The binder covers a mostly nonpolar patch on ketohydroxyglutarate aldolase from Pseudonocardiaceae. An alanine-rich helix face lies beside a second helical stretch and its proline-containing loop, with an acidic side chain on each side of the patch.

Target sequence: MDKVVVSVADDSLSQLTAVVAALREAGLEVDDVLEALGMVTGSIAPEALGTLKDVPGVADVERQRVLRLPPS

Starting antibody Fv: VH: EVKLVESGGGLVKPGGSLKLSCAASGFTFEVHQMSWVRQTADKRLEWVASIDMFNKIGYSGSVKGRFTISRDIARNILYLQMSSLRSEDTAMYYCARRGFSSSALDYWGQGTLVTVSA VL: DVVVTQTPLSLPVSLGDQASISCRSSQSLLDSDGDTLLEWYLQKPGQSPKLLIYKASNRASGVPDRFSGSGSGTDFTLKISRVEAEDLGVYYCFQSFQKPYTFGGGTKLEIK

In silico complex, binder last:
Amino acid sequence: MDKVVVSVADDSLSQLTAVVAALREAGLEVDDVLEALGMVTGSIAPEALGTLKDVPGVADVERQRVLRLPPS
Amino acid sequence: EVKLVESGGGLVKPGGSLKLSCAASGFTFEVHQMSWVRQTADKRLEWVASIDMFNKIGYSGSVKGRFTISRDIARNILYLQMSSLRSEDTAMYYCARRGFSSSALDYWGQGTLVTVSA
Amino acid sequence: DVVVTQTPLSLPVSLGDQASISCRSSQSLLDSDGDTLLEWYLQKPGQSPKLLIYKASNRASGVPDRFSGSGSGTDFTLKISRVEAEDLGVYYCFQSFQKPYTFGGGTKLEIK
């Protein structure tokens, strides 16, 4: 599973709940919905990662590598 | 499994009205763009209408102002309200789902026949 | 409106032949994301249409690799490398680039 940050397009922010539901349908395991930032974080199987960019209302998908430096 | 089942077709006189239904299951209905596509006796296909997750609606020019697409999210039903029907509206009406990665009509129902005849 | 024009209207073949179907659009189908929004559908006798190819060249799930789509801009081709009996039916191209979305007129693949 890859950790990702999904940015929601500005014109879709009023419908964020629907965008999150579409992300789940595309295979995203949602960790957090950062409403103030218009972002959704979660995990997805690597083979399904490309599908997230095709979800309506998604502006960008950024992968975060699991084996990067520890947060602390 | 994804399943789409149309109903509500039948025989209607010119100027009449008919409401088609499409029962959907096996996927998250509210987040997929749904479409009606019709096929006339000469086998030509025509996109009729679509509605997306944001309730943005499109119609073909041939039906605009006469047909209304809508959906009931709670019941997973797509509708097509047809009014002012004409003989050229005679067709098999299909319900179809737009997939995310394909951006294409990846599942279709079996269709329901509408016959408009005097 | 975007017009898509299919040729030929009828394509008689022998089993095992290669088949080629052309679709031409009145304008480019390339969107701002770099996707070409041209699709191919097959309708077998007595069935609903089924998706074969999306975004001009990608095979839909379960579609045999003897089917291939190619082309860009305005000119598109569907090829079947070795026709089997289950491939018979009517093939349609479809643009989903601009509303109203439009189908080609269809190509009937049949045994000669």
């Amino acid at each position: 599973m890859d950790k990702v940050v999904v940015s929601v397009a500005d014109d879709s922010l009023s419908q964020l709940t629907a965008v999150v539901a579409a992300l789940r349908e595309a295979g995203l395991e949602v960790d957090d919905v950062l409403e103030a930032l218009g972002m959704v974080t979660g995990s997805i199987a690597p083979e399904a990662l490309g599908t997230l960019k095709d979800v309506p209302g998604v502006a960008d998908v950024e992968r975060q590598r699991v084996l990067r430096l520890p947060p602390s | 499994e994804v399943k789409l089942v149309e109903s509500g077709g039948g025989l209607v006189k010119p100027g009449g009205s008919l409401k088609l239904s499409c029962a959907a299951s096996g996927f998250t209905f509210e987040v997929h763009q749904m479409s009606w596509v019709r096929q006339t006796a000469d086998k030509r296909l025509e996109w009729v209408a679509s509605i997306d997750m944001f309730n943005k609606i499109g119609y073909s020019g041939s039906v605009k102002g006469r047909f209304t697409i809508s959906r009931d999210i709670a019941r997973n039903i797509l509708y097509l309200q047809m009014s002012s029907l004409r003989s050229e509206d005679t067709a098999m009406y299909y319900c179809a789902r737009r997939g995310f990665s394909s951006s294409a009509l990846d599942y279709w129902g079996q269709g329901t026949l509408v016959t408009v005849s005097a | 409106d975007v017009v898509v024009t299919q040729t030929p209207l009828s394509l008689p073949v022998s089993l095992g032949d290669q088949a080629s179907i052309s679709c031409r659009s009145s304008q480019s189908l390339l969107d701002s994301d770099g996707d070409t929004l041209l699709e191919w559908y097959l309708q077998k006798p007595g069935q609903s249409p089924k998706l074969l190819i999306y975004k001009a060249s990608n095979r839909a799930s379960g579609v045999p690799d003897r089917f291939s789509g190619s082309g860009s801009g305005t000119d598109f081709t569907l090829k079947i490398s070795r026709v089997e009996a289950e491939d018979l039916g009517v093939y349609y191209c479809f643009q989903s680039f601009q509303k109203p979305y439009t189908f080609g007129g269809g190509t009937k693949l049949e045994i000669k």

All structures and binding outcomes described here are computed predictions, not measurements. Numbering is sequential along each chain; binder residues are marked VH or VL, and unmarked residues belong to the target.

At the start, CDR-H1 meets Ala21, Ala22 and Glu25, while CDR-H2 covers the area around Gln15, Val19 and Pro56. CDR-H3 reaches from Ala26 to Thr51, and VL Lys55 forms a salt bridge with Asp54. Each design is made from, and compared with, the best so far, called the incumbent.

## Design 1: VH 30

VH p.Glu30Gln removes the charge from a CDR-H1 residue with no steady target contact. Predicted affinity is essentially unchanged, and the starting design remains the incumbent. The glutamine only grazes Ala18, which suggests the position is too peripheral for its charge to matter much.

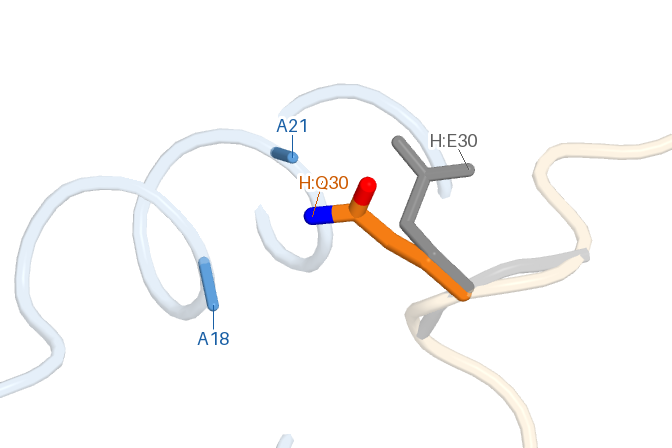
VH p.Glu30Gln near Ala18 and Ala21, with the old side chain gray, the new one orange and target residues blue. In every panel, a dashed line is a polar contact in that particular model; the text counts only contacts that most of the models share.

## Design 2: VH 100

VH p.Phe100Thr puts a small polar residue in place of the CDR-H3 ring lying against Ala22, Glu25 and Ala26. The design ranks lower and is dropped. No reliable pose emerges, but threonine is probably too short to cover this stretch of helix.

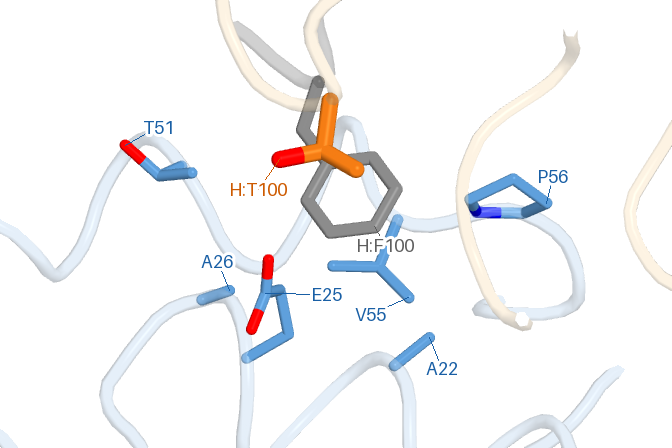
VH p.Phe100Thr, laid onto the earlier pose, with Ala22, Glu25, Ala26 and Pro56.

## Design 3: VH 31

VH p.Val31Ala trims a CDR-H1 side chain that rests on Ala21, Ala22 and Glu25. The replacement is expected to enhance affinity and is kept. Alanine only brushes Ala18, Ala22 and Pro56, but VH Arg97 gains a salt bridge with Glu25. The benefit may come from the binder settling differently around the smaller residue.

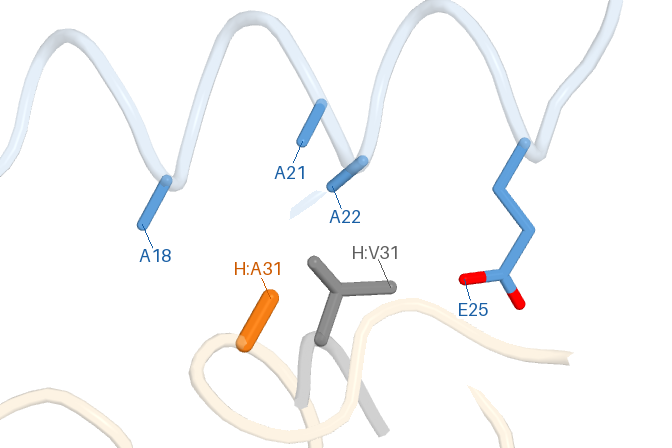
VH p.Val31Ala beside Ala18, Ala21, Ala22 and Glu25.

## Design 4: VH 103

VH p.Ser103Lys adds a positive charge at a CDR-H3 position with no consistent target contact. Predicted affinity is higher, making this the incumbent. The lysine finds no steady partner either, so contacts do not explain the gain. Longer-range attraction to the acidic target is one possibility.

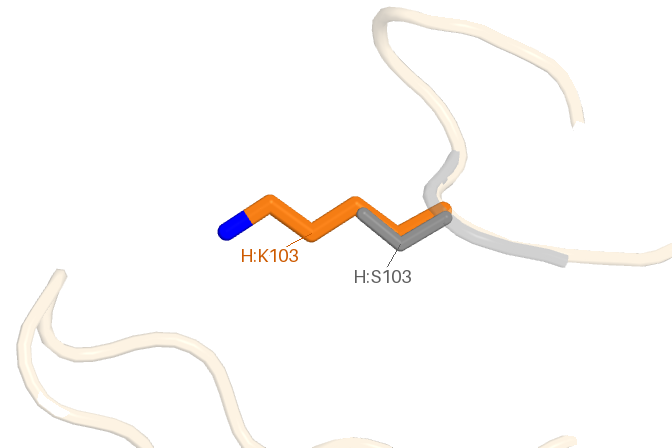
VH p.Ser103Lys, with no target residue close enough to be drawn.

## Design 5: VH 32

VH p.His32Tyr enlarges a CDR-H1 ring that leans on Glu25 and hydrogen-bonds to it. This is predicted to destabilize the complex, so the incumbent stands. Tyrosine keeps both interactions, and packing appears between VH Thr28 and Glu25 and between VH Phe54 and Val19. However, the salt bridge from VH Arg97 to Glu25 disappears, a loss that may outweigh those gains.

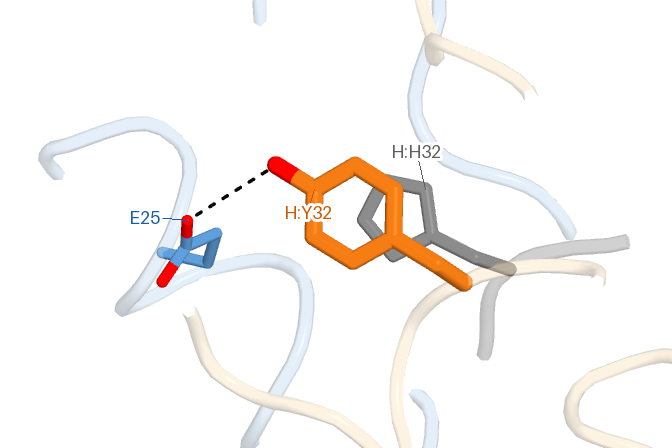
VH p.His32Tyr next to Glu25.

## Design 6: VH 31, 32, 102 and VL 97

This design combines VH p.Ala31Val/p.His32Tyr/p.Ser102Gly with VL p.Phe97Leu. Beforehand, VH Ala31 lightly touches Ala18, Ala22 and Pro56, and VH His32 packs and hydrogen-bonds with Glu25. Neither VH Ser102 nor VL Phe97 has a steady target contact. The combination ranks higher, and all four replacements carry forward.

VH Val31 again rests on Ala21, Ala22 and Glu25, VH Tyr32 maintains the interactions with Glu25, and VH Gly102 makes a backbone hydrogen bond to Asp54. VL Leu97 stays off the target. Elsewhere, VH Thr28 shifts its packing from Ala21 to Glu25, VH Met53 gains Ala22 and VH Phe54 gains Val19, while VH Glu30 leaves Ala18 and the VH Arg97 salt bridge is lost.

No single replacement can take the credit. Valine at VH 31 and tyrosine at VH 32 each rank lower in the earlier single comparisons, so either their effects depend on context or the other replacements compensate.

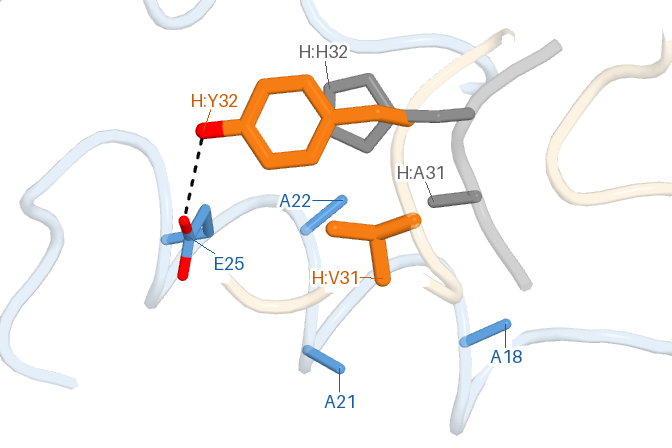
VH p.Ala31Val/p.His32Tyr with Ala18, Ala21, Ala22 and Glu25.

## Design 7: VH 54

VH p.Phe54Tyr adds a hydroxyl to the CDR-H2 ring that sits against Gln15, Val19 and Pro56. Predicted affinity is much lower, and phenylalanine stays. Tyrosine retains Gln15 and hydrogen-bonds to the Pro56 backbone, but no longer packs against Val19 or Pro56. The polar bond appears to be a poor trade for nonpolar burial.

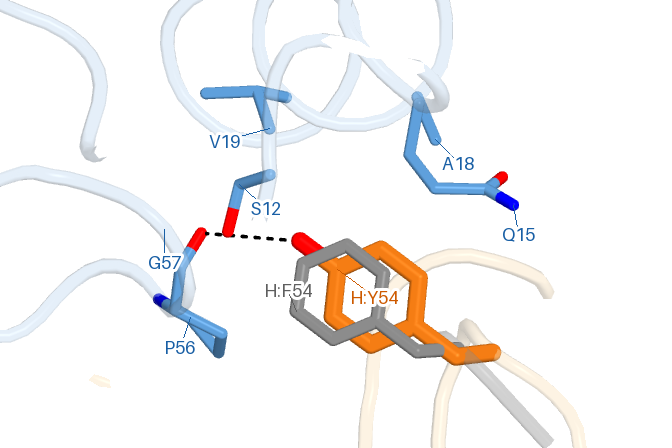
VH p.Phe54Tyr among Gln15, Val19, Pro56 and Gly57.

## Design 8: VH 28

VH p.Thr28Arg replaces a CDR-H1 threonine that packs against Glu25 and holds it through backbone and side-chain hydrogen bonds. The design ranks about level with the incumbent and is not adopted. Arginine keeps the backbone bond and lies along Ala21 and Glu25 without forming a salt bridge. Its extra packing may just offset the lost side-chain bond.

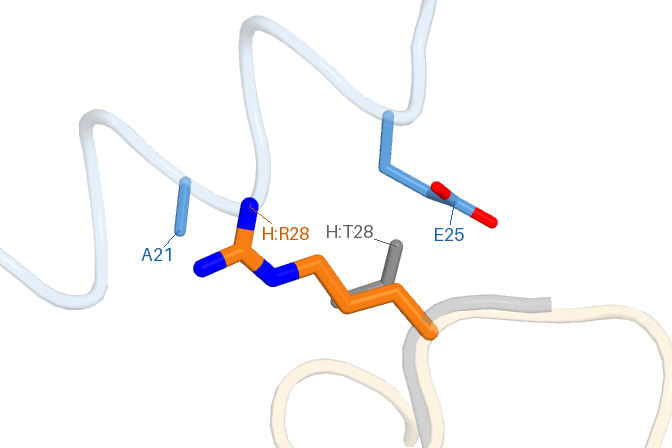
VH p.Thr28Arg beside Ala21 and Glu25.

## Design 9: VH 27

VH p.Phe27Asp puts an acid in place of a CDR-H1 ring that only skims Glu25. It is expected to reduce affinity sharply and is discarded. Aspartate has no steady target contact, and neighboring VH Thr28 loses its backbone hydrogen bond to Glu25. The phenylalanine probably supports the loop's shape, and a negative charge near Glu25 may add to the cost.

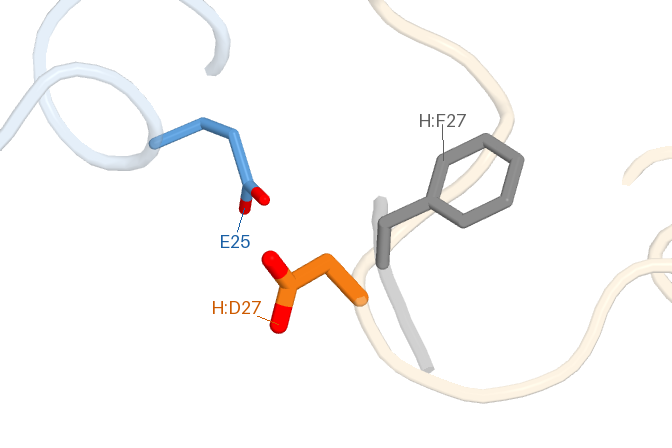
VH p.Phe27Asp near Glu25.

## Design 10: VH 31

VH p.Val31Asp introduces a carboxylate where valine meets Ala21, Ala22 and Glu25. The design ranks far lower, leaving valine in place. The complex cannot be modelled with confidence. A plausible cause is that aspartate would have to shed water against the alanines while facing the like charge of Glu25.

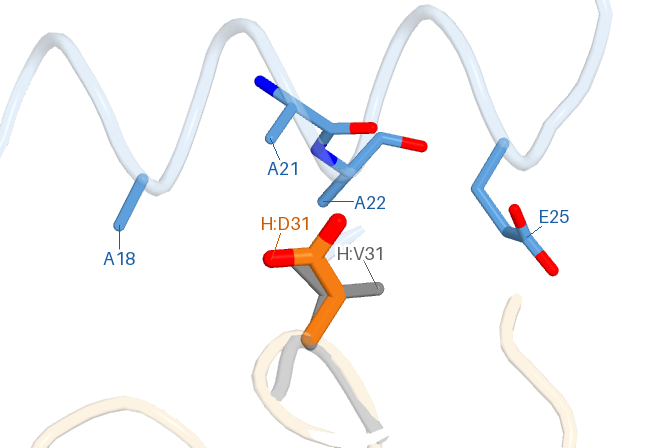
VH p.Val31Asp, laid onto the earlier pose, with Ala18, Ala21, Ala22 and Glu25.

## Design 11: VH 53

VH p.Met53Leu exchanges the flexible CDR-H2 side chain covering Ala18, Val19, Ala22 and Pro56 for a branched one. The replacement is predicted to stabilize the complex and joins the incumbent. Leucine packs only against Ala18 and Pro56. The target's Lys53 also loses both a salt bridge with VL Asp35 and an unfavorable approach to VL Lys55. These contacts offer no clear explanation, though the less flexible leucine may cost less to hold in place.

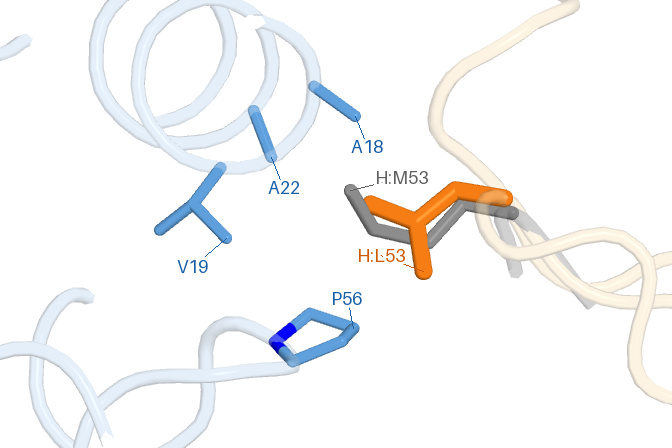
VH p.Met53Leu with Ala18, Val19, Ala22 and Pro56.

## Design 12: VH 101

VH p.Ser101Leu places a larger, nonpolar residue where a CDR-H3 serine just reaches Thr51 and Asp54. Predicted affinity is higher, and leucine carries forward. It packs against Thr51, as VH Phe100 now does too. Fuller coverage of that threonine is the likely benefit.

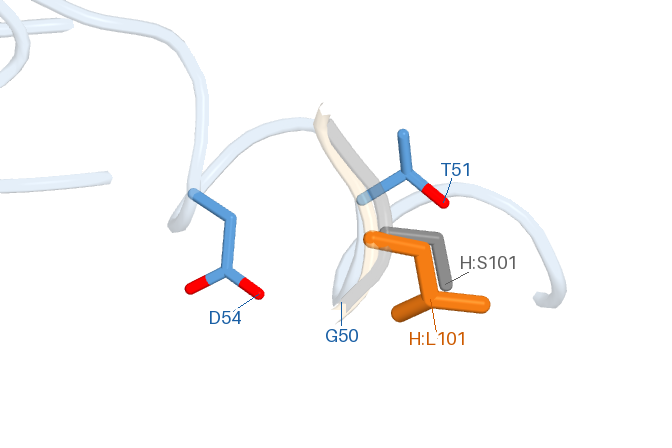
VH p.Ser101Leu beside Gly50, Thr51 and Asp54.

## Design 13: VH 102

VH p.Gly102Asn adds a side chain to the CDR-H3 residue whose backbone hydrogen-bonds to Asp54. This is predicted to destabilize the complex severely, so glycine remains. Asparagine makes no steady target contact, VH Phe100 loses Thr51 and Val55, and VL Asp33 comes close to the like-charged Asp54. The loop may need glycine's small size or backbone freedom to sit against the target.

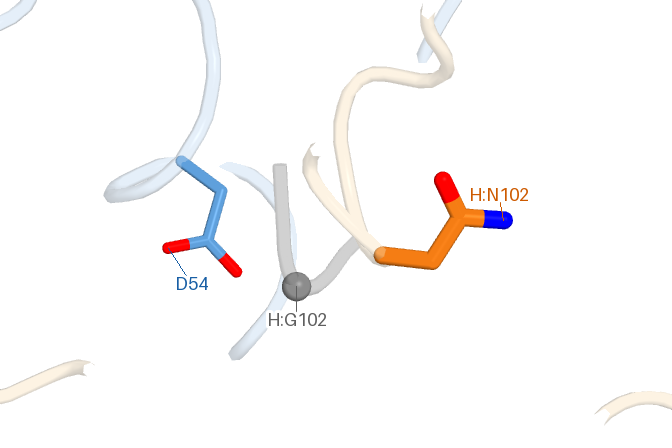
VH p.Gly102Asn near Asp54.

## Design 14: VH 101

VH p.Leu101Arg brings a positive charge to the position resting on Thr51. Little change in affinity is expected, and the incumbent keeps leucine. Arginine makes only glancing contact with Thr51 and Asp54, and VH Phe100 loses Thr51. General attraction to the acidic surface may make up for the reduced packing, although no salt bridge forms.

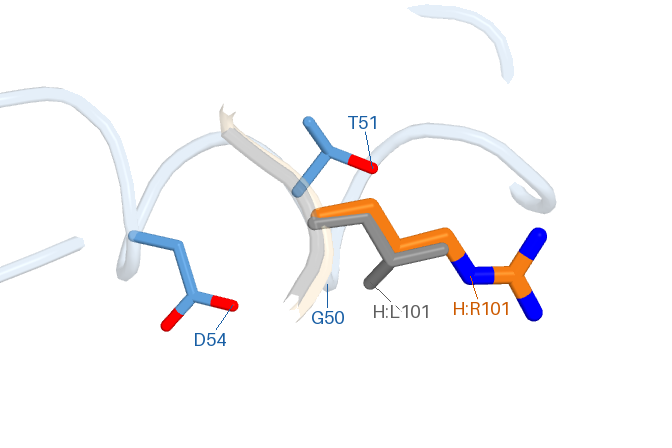
VH p.Leu101Arg with Gly50, Thr51 and Asp54.

## Design 15: VH 53

VH p.Leu53Tyr sets an aromatic ring where leucine touches Ala18 and Pro56. Predicted affinity is far lower, and the replacement is rejected. There is no dependable pose to inspect. Since methionine and leucine both fit, the rigid, hydroxyl-tipped ring may be too bulky or too polar for this space.

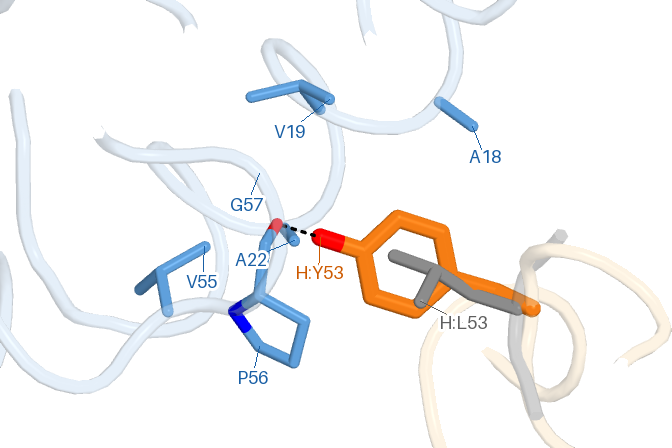
VH p.Leu53Tyr, laid onto the earlier pose, with Ala18, Val19, Ala22 and Pro56.

## Design 16: VH 100

VH p.Phe100Met substitutes a flexible nonpolar chain for the ring that now spans Ala22, Glu25, Ala26, Thr51, Val55 and Pro56. The design ranks lower and is set aside. Methionine holds only Ala22 and Glu25. Together with the threonine result, this suggests that bridging the two sides of the patch takes a broad ring, and hydrophobicity alone is not enough.

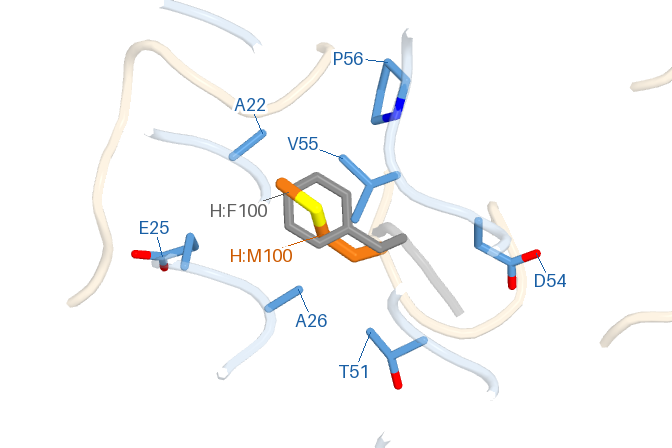
VH p.Phe100Met among Ala22, Glu25, Ala26, Thr51, Val55 and Pro56.

## Design 17: VH 54

VH p.Phe54Ile swaps the ring on Gln15, Ala18, Val19 and Pro56 for a shorter, branched side chain. It is expected to reduce affinity greatly and is not kept. Isoleucine reaches only Gln15. Like tyrosine, it gives up packing against Val19 and Pro56, which points to those contacts as the source of phenylalanine's advantage.

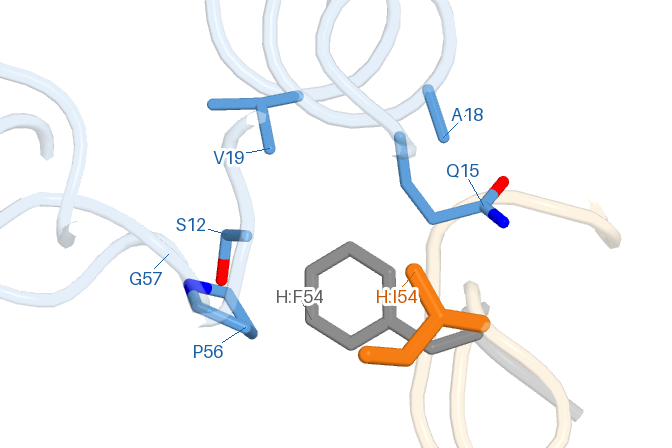
VH p.Phe54Ile beside Gln15, Ala18, Val19 and Pro56.

## Design 18: VH 31 and 101 to 103

VH p.Val31Met/p.Leu101Tyr/p.Gly102His/p.Lys103His alters two loops together. In the incumbent, VH Val31 meets Ala21, Ala22 and Glu25, and VH Leu101 covers Thr51. VH Gly102 hydrogen-bonds through its backbone to Asp54, against which VH Lys103 now packs. The design ranks far lower, and the incumbent is retained. No trustworthy pose results, and the effects cannot be separated, though losing the glycine is a reasonable suspect given the asparagine result.

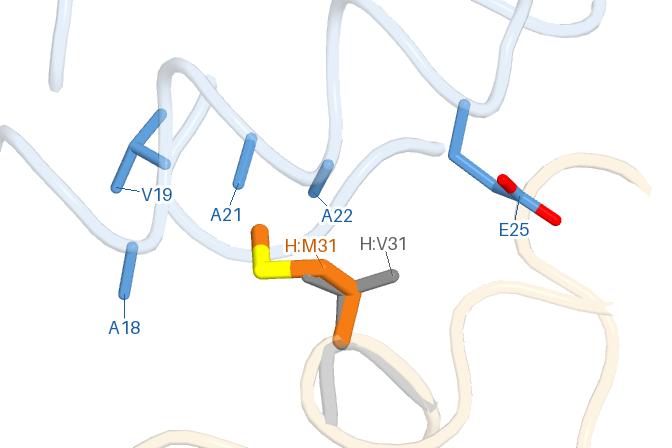
VH p.Val31Met, laid onto the earlier pose, with Ala18, Ala21, Ala22 and Glu25.

## The overall best

Design 12 is the final incumbent, ranking far higher than the start and with a confidently predicted interface. It carries VH p.His32Tyr/p.Met53Leu/p.Ser101Leu/p.Ser102Gly/p.Ser103Lys and VL p.Phe97Leu, with VH 31 back at its original valine.

Final sequence: VH: EVKLVESGGGLVKPGGSLKLSCAASGFTFEVYQMSWVRQTADKRLEWVASIDLFNKIGYSGSVKGRFTISRDIARNILYLQMSSLRSEDTAMYYCARRGFLGKALDYWGQGTLVTVSA VL: DVVVTQTPLSLPVSLGDQASISCRSSQSLLDSDGDTLLEWYLQKPGQSPKLLIYKASNRASGVPDRFSGSGSGTDFTLKISRVEAEDLGVYYCFQSLQKPYTFGGGTKLEIK

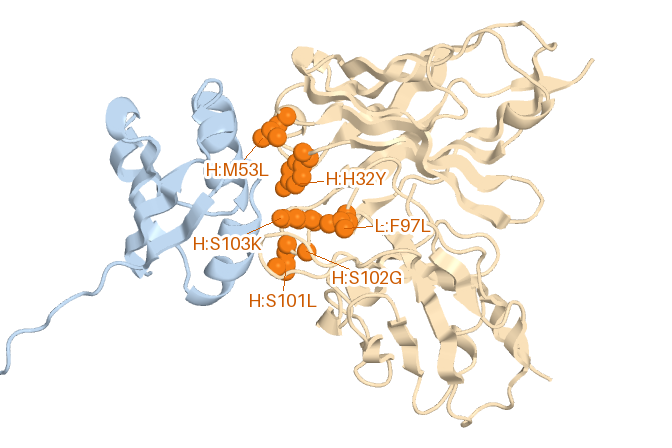
The whole final complex, with the target pale blue, the binder pale orange and side chains that differ from the start as orange spheres.

## What this target wants

The predictions favor a nonpolar center built on two phenylalanines. VH Phe54 covers Gln15, Ala18, Val19 and Pro56, while VH Phe100 bridges from Ala22 and Ala26 across to Thr51, Val55 and Pro56. Leucine suits VH 53 against Ala18 and Pro56. It also suits VH 101 against Thr51, where arginine does about as well.

At the acidic edges, the favored design relies on hydrogen bonds and the loop shapes that appear to position them. Glu25 is held by VH Thr28 and VH Tyr32, probably with support from VH Phe27. VH 31 is best small and nonpolar, and should be judged together with VH 32, since tyrosine there advances only in combination. Asp54 is met by the VH Gly102 backbone, VH Lys103 and a salt bridge from VL Lys55. Added positive charge is not a general remedy: lysine at VH 103 raises predicted affinity, but arginine at VH 28 or VH 101 leaves it level.

The predictions argue against aspartate at VH 27 or VH 31, tyrosine at VH 53 or VH 54, nonaromatic replacements for either central phenylalanine, and giving up the glycine at VH 102.